Designing a minibinder against a Pseudomonadales aldolase

A histidine sits on a target helix amid arginines and lysines, with a methionine nearby. This is our site on 2,4-dihydroxyhept-2-ene-1,7-dioic acid aldolase from Pseudomonadales, and the binder is an 81-residue miniprotein. Every structure and binding effect here comes from computation, not measurement.

The target, possibly one domain of the enzyme: MRPRRKPVQPRARRCASKEASLKASPEHGSEFLTLAANTTVVTENPSRLINRLCKHWGHKFPVRHDEREGEIQLGIGHCRLAVVEAGLEVSVAGESAEQLQQLQQVVADHLKRMASDEILDFSWRP

The starting binder: QSAERAERLLAELQRLYDPRMAKLSPEQRAEVERYMRELVREPDLSRLDREDLLKLIDDTIYDVEKYGAKGPAGKGAAPAQ

Predicted starting complex, target first:
Amino acid sequence: MRPRRKPVQPRARRCASKEASLKASPEHGSEFLTLAANTTVVTENPSRLINRLCKHWGHKFPVRHDEREGEIQLGIGHCRLAVVEAGLEVSVAGESAEQLQQLQQVVADHLKRMASDEILDFSWRP
Amino acid sequence: QSAERAERLLAELQRLYDPRMAKLSPEQRAEVERYMRELVREPDLSRLDREDLLKLIDDTIYDVEKYGAKGPAGKGAAPAQ
């Protein structure tokens, strides 16, 4: 069964509620309310990494996860994890460049420690 | 019964980590102890093997040592100090 639901687009609501950012001329510019970065991490056990990271933070922050996905509402921003063909897709979002850099560093450092027998490579991209 | 298992596991973890906990400040120690108590009471605890449990506790201790009791990811999460 293919998902016949058209993607319900929160973007329409964002447009209506974001008139204050009508001057966001280059959408890729620093006028974003949320800055994001992504990396695909090659790993043989992405589900275990999702479980470990989510159990690590689930006692402090709102977390939702299963065998294939994780979401963590950190105080400095947002982290999503998903099982993909190559291993683990990691997405972080923050409100400032400093928060985004901190998220990248903190999430990567935790995953590296939790995967102690594997060498994980993080190549962050917008 | 599962409450008794949780208390035995907690006591074992507390003994295992006592030398490292002794090096923490009272605030740091309290945070790690709170985490341990919550961890041993997880409804799906049986899905964590021993390596998982030790990794989670080691990582929490590392976080409080490096970033203070608030950790690296809370609001105002610059290193505590």

Substitutions are always in the binder. Each variant is made from the baseline, the best design so far.

Binder D59, in helix 3, hydrogen-bonds to target H56 and forms a salt bridge with R113. Should D59V go into the affinity-maturation round?

Result: Yes; it is predicted to boost binding, and it joins the baseline. Valine lies against target H56, R113 and M114, and binder L56 now reaches M114 too. Nonpolar packing seems worth more here than the charge pair.

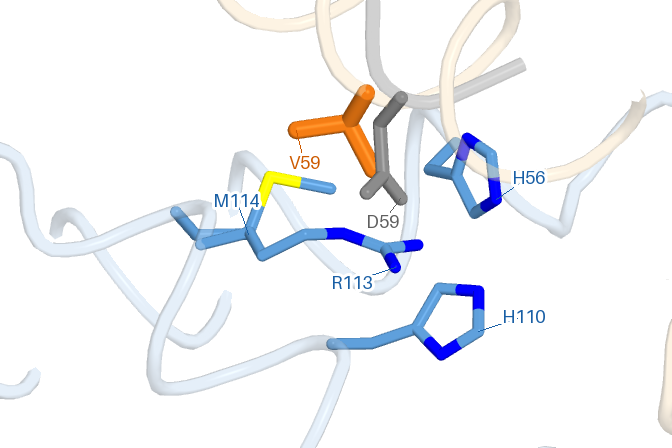
D59V with target H56, H110, R113 and M114, the old side chain in gray, the new in orange and the target's in blue. Only one of the repeated predictions is pictured each time, with dashes for its possible hydrogen bonds; the description keeps to bonds found in a majority of the models.

Binder D52, in helix 3, pairs with target R48 and R52. Is binding enhanced by D52W?

Result: No, predicted binding is greatly diminished. No reliable pose emerges, plausibly because a bulky neutral ring cannot satisfy the arginines.

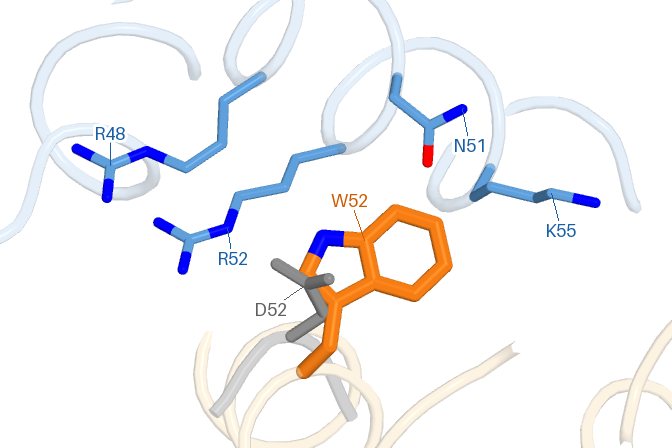
D52W with target R48, N51, R52 and K55.

Binder Y35, in helix 2, touches target H56, H59 and the K55 backbone. Binder D52 holds the arginines, and loop residue P72 meets target Q102 and V106. Are Y35N, D52Y and P72Y together expected to enhance or reduce affinity?

Result: They are expected to reduce it sharply. The pose shifts, and although Y72 nestles among target W57, F61 and their neighbors, N35 loses contact and Y52 forms no salt bridges. The losses may outweigh the new packing, but we cannot apportion blame.

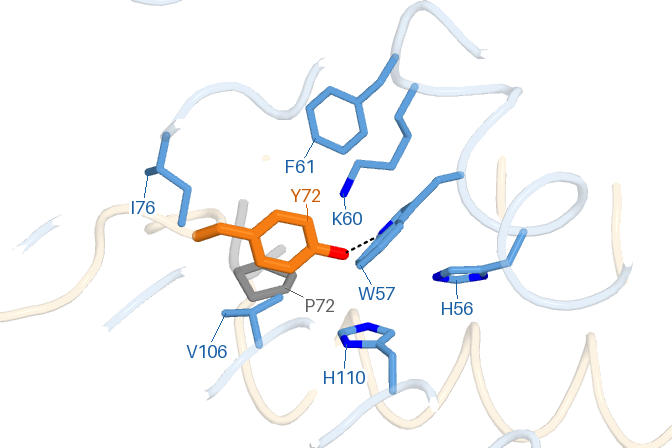
P72Y with target W57, F61, I76, V106 and H110.

Binder E38, in helix 2, hydrogen-bonds to target H59. In helix 3, L56 rests against target R52, K55, H56 and M114, while binder T60 hydrogen-bonds to that H56. Do E38N, L56W and T60H make a better binder?

Result: No, a far worse one is predicted. Tryptophan keeps leucine's partners, but the hydrogen bonds from positions 38 and 60 go, as does the salt bridge from binder D44 to target K55. Crowding may contribute.

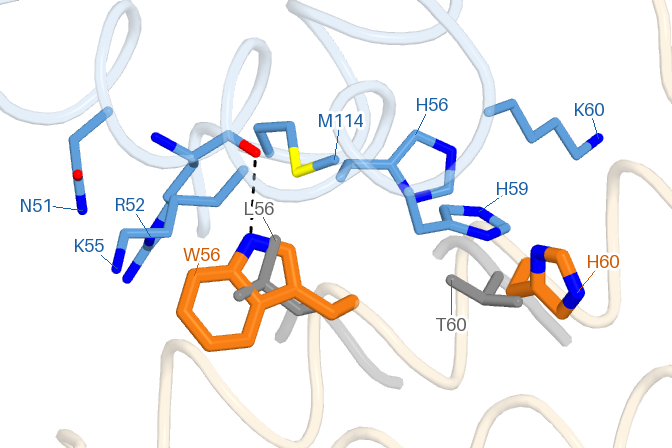
L56W and T60H with target R52, K55, H56, H59 and M114.

In the binder's last loop, the K70 backbone bonds to target K60, while A73 touches target F61 and L74 and pairs with the G75 and I76 backbone. Binder L56 sits between target helices. How does L56Y with K70L and A73V stack up against the baseline?

Result: Far behind it in predicted binding. V73 adds packing on target I76 and V106, but L70 disengages and Y56 loses target K55 and H56. Any benefit from the valine is hidden.

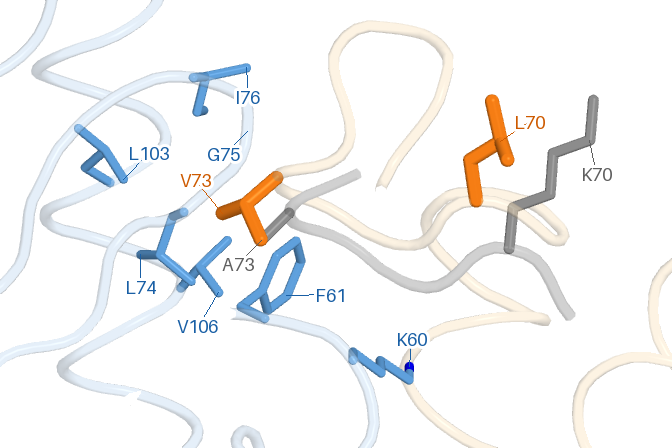
A73V and K70L with target K60, F61, L74, I76 and V106.

Binder E31, in helix 2, grazes target K60, and loop residue A77 grazes target Q102, whereas L56 is closely packed. Can you say whether the binder attaches better after E31M, L56F and A77E?

Result: It is modelled to attach far less well. Neither M31 nor E77 holds a contact, F56 misses target K55, and binder D49 and E51 lose their salt bridges to target R48. The ring is a suspect, though not tested alone.

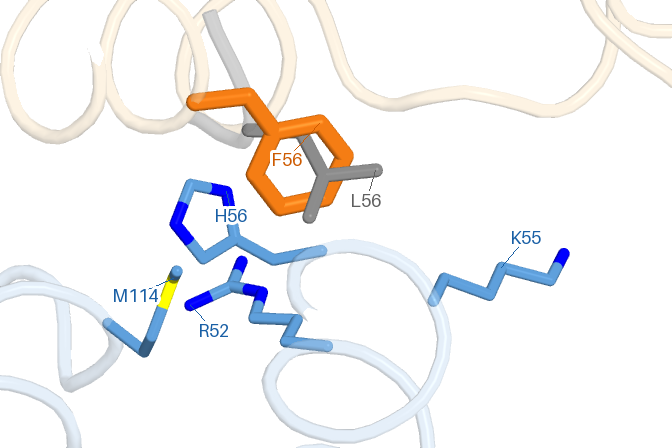
L56F with target R52, K55, H56 and M114.

The binder's own K55, in helix 3, leans on target R52 and M114. Should K55Y be carried forward?

Result: No; it is predicted to undermine binding. Tyrosine adds packing on target R113 and S116, but binder L56 loses target M114, suggesting that the ring disturbs its neighbor.

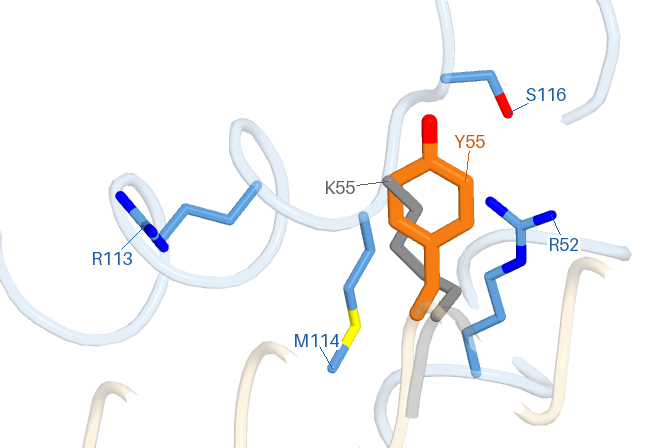
K55Y with target R52, R113, M114 and S116.

Binder Q1 has no lasting contact, loop residue E42 pairs with target K55, and T60 hydrogen-bonds to target H56. Is binding enhanced by Q1N, E42S and T60Q?

Result: Yes, predicted binding is enhanced, and all three enter the baseline. N1 stays free, S42 hydrogen-bonds to target K55, and Q60 lies against target H56. Binder Y35, L39 and R47 gain interactions with target H56, K55 and N51 respectively, though some other hydrogen bonds go. The fit along this target helix may improve, but no single substitution earns the credit.

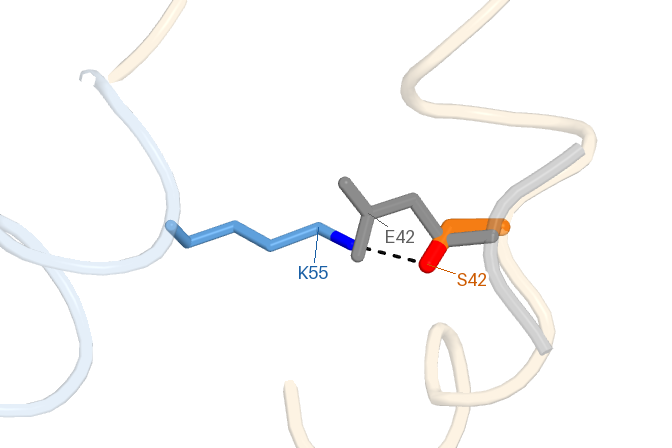
E42S with target K55.

Binder L56 still touches target R52, K55, H56 and M114. Is L56Y alone expected to enhance or reduce affinity?

Result: It is expected to reduce it greatly. Tyrosine retains only H56 and M114, and binder L39, S42 and D44 all release target K55. The space apparently suits leucine better than a long aromatic side chain.

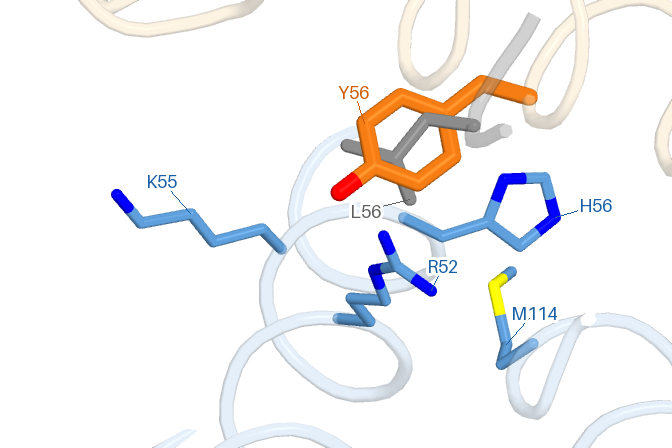
L56Y with target R52, K55, H56 and M114.

Binder L48, in the loop before helix 3, lies against target K55. Does L48E make this a better binder?

Result: No, a much worse one by prediction. Glutamate finds no stable partner, and binder L39 and S42 lose that lysine too. Despite its charge, the lysine probably benefits from nonpolar cover along its carbon chain.

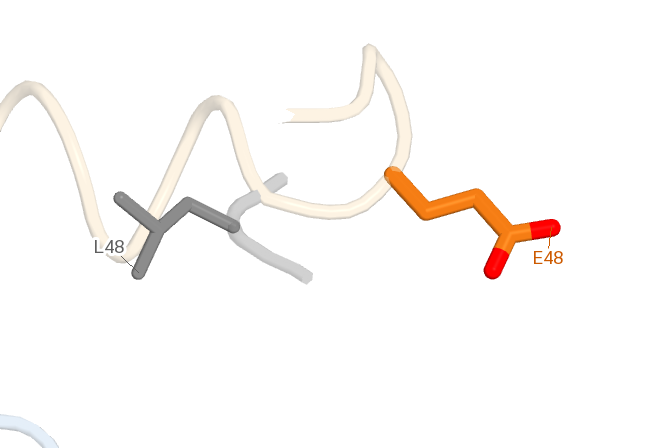
L48E, with the old binder laid onto the new pose and no target residue close enough to draw.

Binder K55 now hydrogen-bonds to the target R113 backbone, besides touching R52 and M114. How does K55Y compare with the present baseline?

Result: Far behind it in computed binding. The ring reaches target S116 but gives up the hydrogen bond, and binder L56 again loses target M114. A slender, flexible side chain seems to fit better.

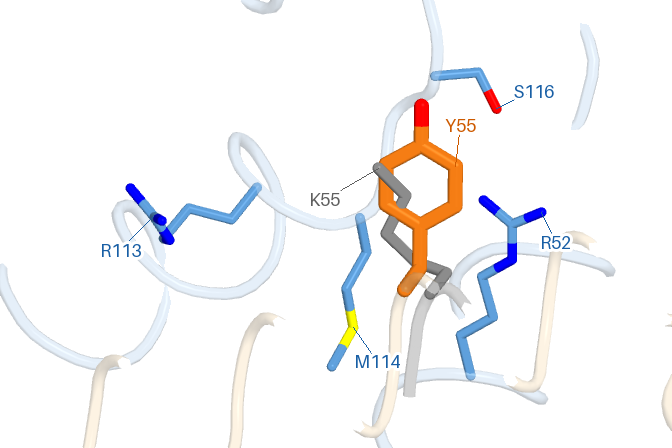
K55Y with target R52, R113, M114 and S116.

Binder loop residue A69 brushes target K60, the K70 backbone bonds to it, and L56 occupies its usual seat. Would you say the binder attaches better after L56Y, A69Y and K70P?

Result: No, it is predicted to attach far less well. The pose moves, Y56 loses target R52 and K55, Y69 has no lasting contact, and P70 only skims target K60 and F61. Since L56Y is costly alone, the loop changes cannot be judged.

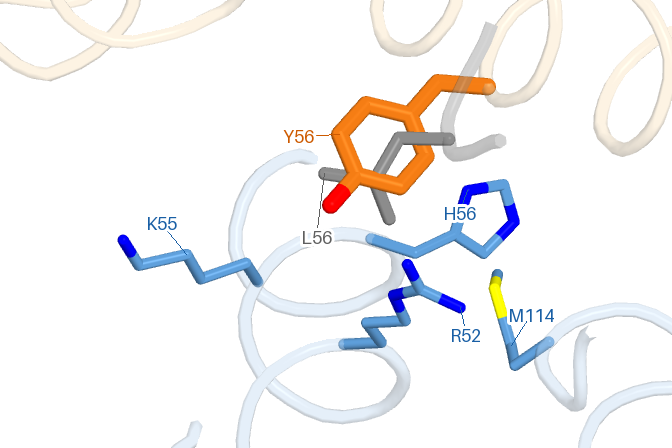
L56Y with target R52, K55, H56 and M114.

Binder D58, in helix 3, makes no consistent contact with the target. Should D58S go into the maturation round?

Result: No; it is predicted to weaken binding. Serine has no partner either, while contacts elsewhere rearrange. The contacts at this position do not explain the decline.

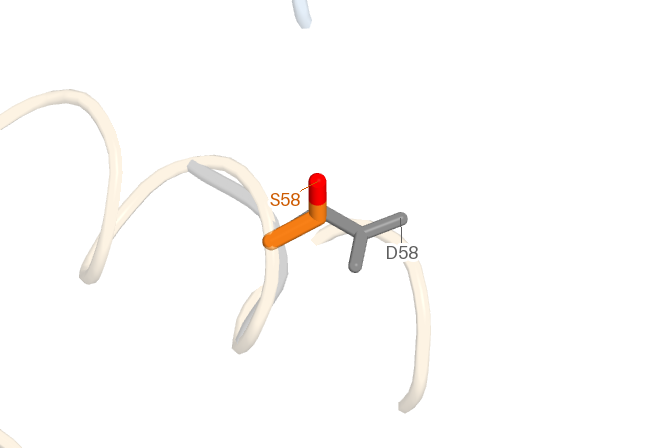
D58S, with no target residue close enough to draw.

Binder L56 and Q60 both press on target H56, while A77 is unengaged. Is binding enhanced by L56E, Q60K and A77Q?

Result: No, computed binding is severely diminished, and the binder cannot be placed with confidence. Burying a carboxylate at position 56 and adding lysine beside a basic surface could each be responsible.

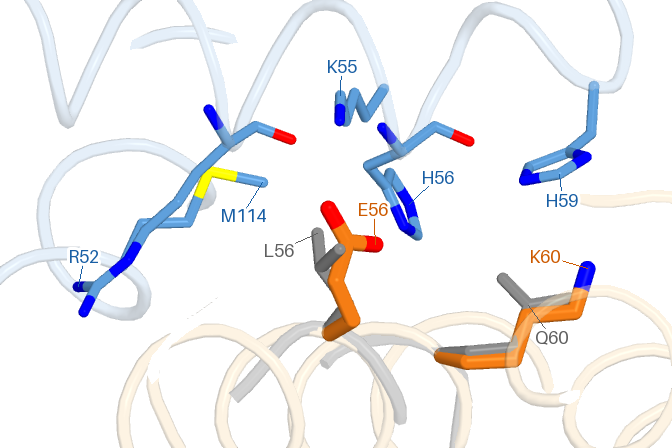
L56E and Q60K with target R52, K55, H56, H59 and M114.

Binder D52 still bridges target R48 and R52. Is D52N expected to enhance or reduce affinity?

Result: A large reduction is expected. Asparagine hydrogen-bonds to R52, but the salt bridges vanish. Because its size is nearly unchanged, charge is probably what matters, consistent with the aromatic replacements here.

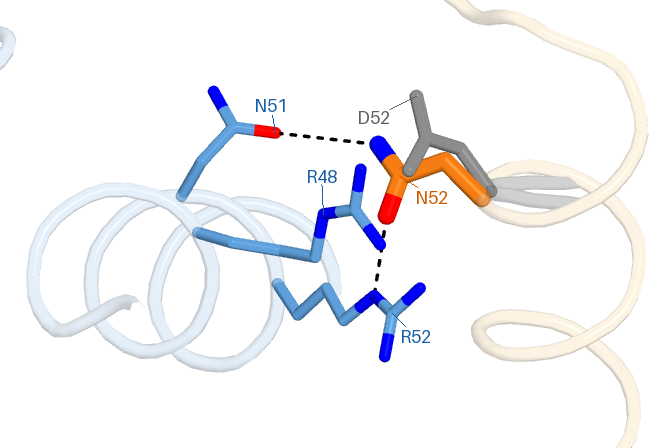
D52N with target R48, N51 and R52, the old binder laid onto the new pose.

Binder E31 and E38 now only brush target H59, and S42 hydrogen-bonds to target K55. Do E31L, E38N and S42Q make a better binder?

Result: No, it is predicted to be about the same, and the baseline stays. L31 is free, N38 still brushes the histidine, and Q42 rests on the lysine. These positions seem tolerant, unless opposing effects cancel.

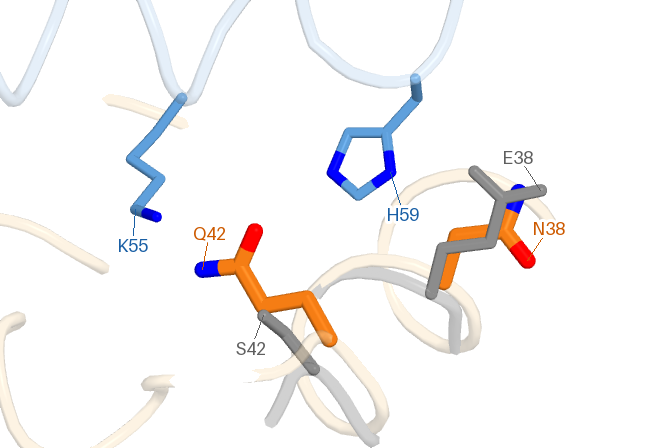
S42Q and E38N with target K55 and H59.

Binder E51, in helix 3, pairs with target R48 and hydrogen-bonds to S116. How does E51D stack up against the baseline?

Result: Behind it in predicted binding. Aspartate scarcely reaches target R48 and R52. The charge is the same, so the shorter side chain is the likely cause.

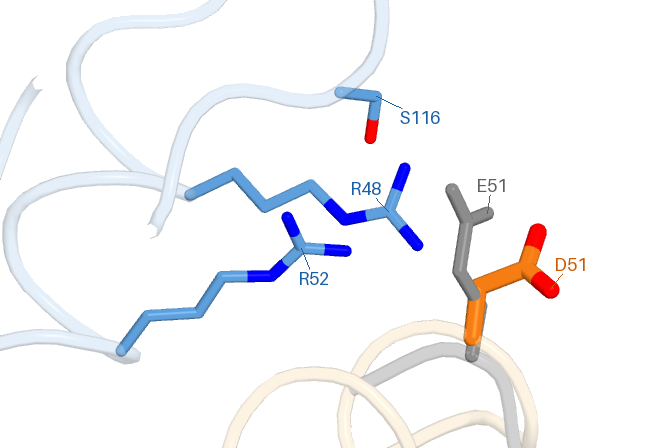
E51D with target R48, R52 and S116.

The best design carries Q1N, E42S, D59V and T60Q. It is predicted to bind far better than the start, with a confidently modelled interface.

Its sequence: NSAERAERLLAELQRLYDPRMAKLSPEQRAEVERYMRELVRSPDLSRLDREDLLKLIDVQIYDVEKYGAKGPAGKGAAPAQ

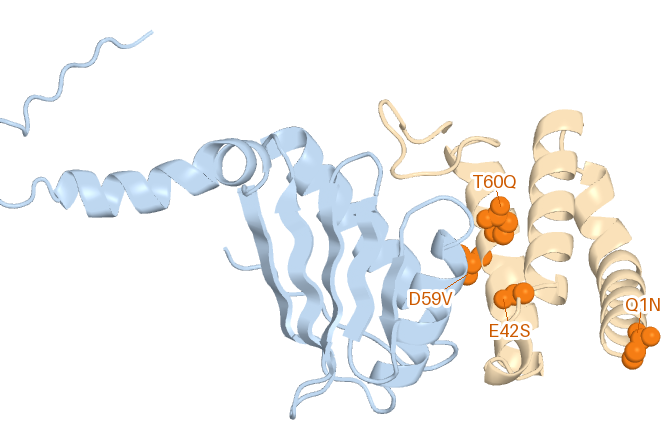
The whole final complex, target in pale blue and binder in pale orange, with side chains that differ from the start as orange spheres.

So what does this target want? The predictions favor a binder whose helix 3 offers acids followed by compact nonpolar side chains. Glutamate at 51 reaches target R48, and aspartate at 52 pairs with target R48 and R52. Leucine at 56 and valine at 59 cover target H56 and M114, with lysine at 55 alongside. Target K55 is best met by leucine at 48, accompanied by binder L39, S42 and D44. Binder Y35, Y62, D63 and the A73 backbone extend the interface, though none is tested alone.

The predictions disfavor aromatic rings at binder positions 52, 55 and 56, neutralizing D52, shortening E51, putting an acid at 48, and exchanging D58 for serine. A larger side chain that touches more of the target is not necessarily an improvement.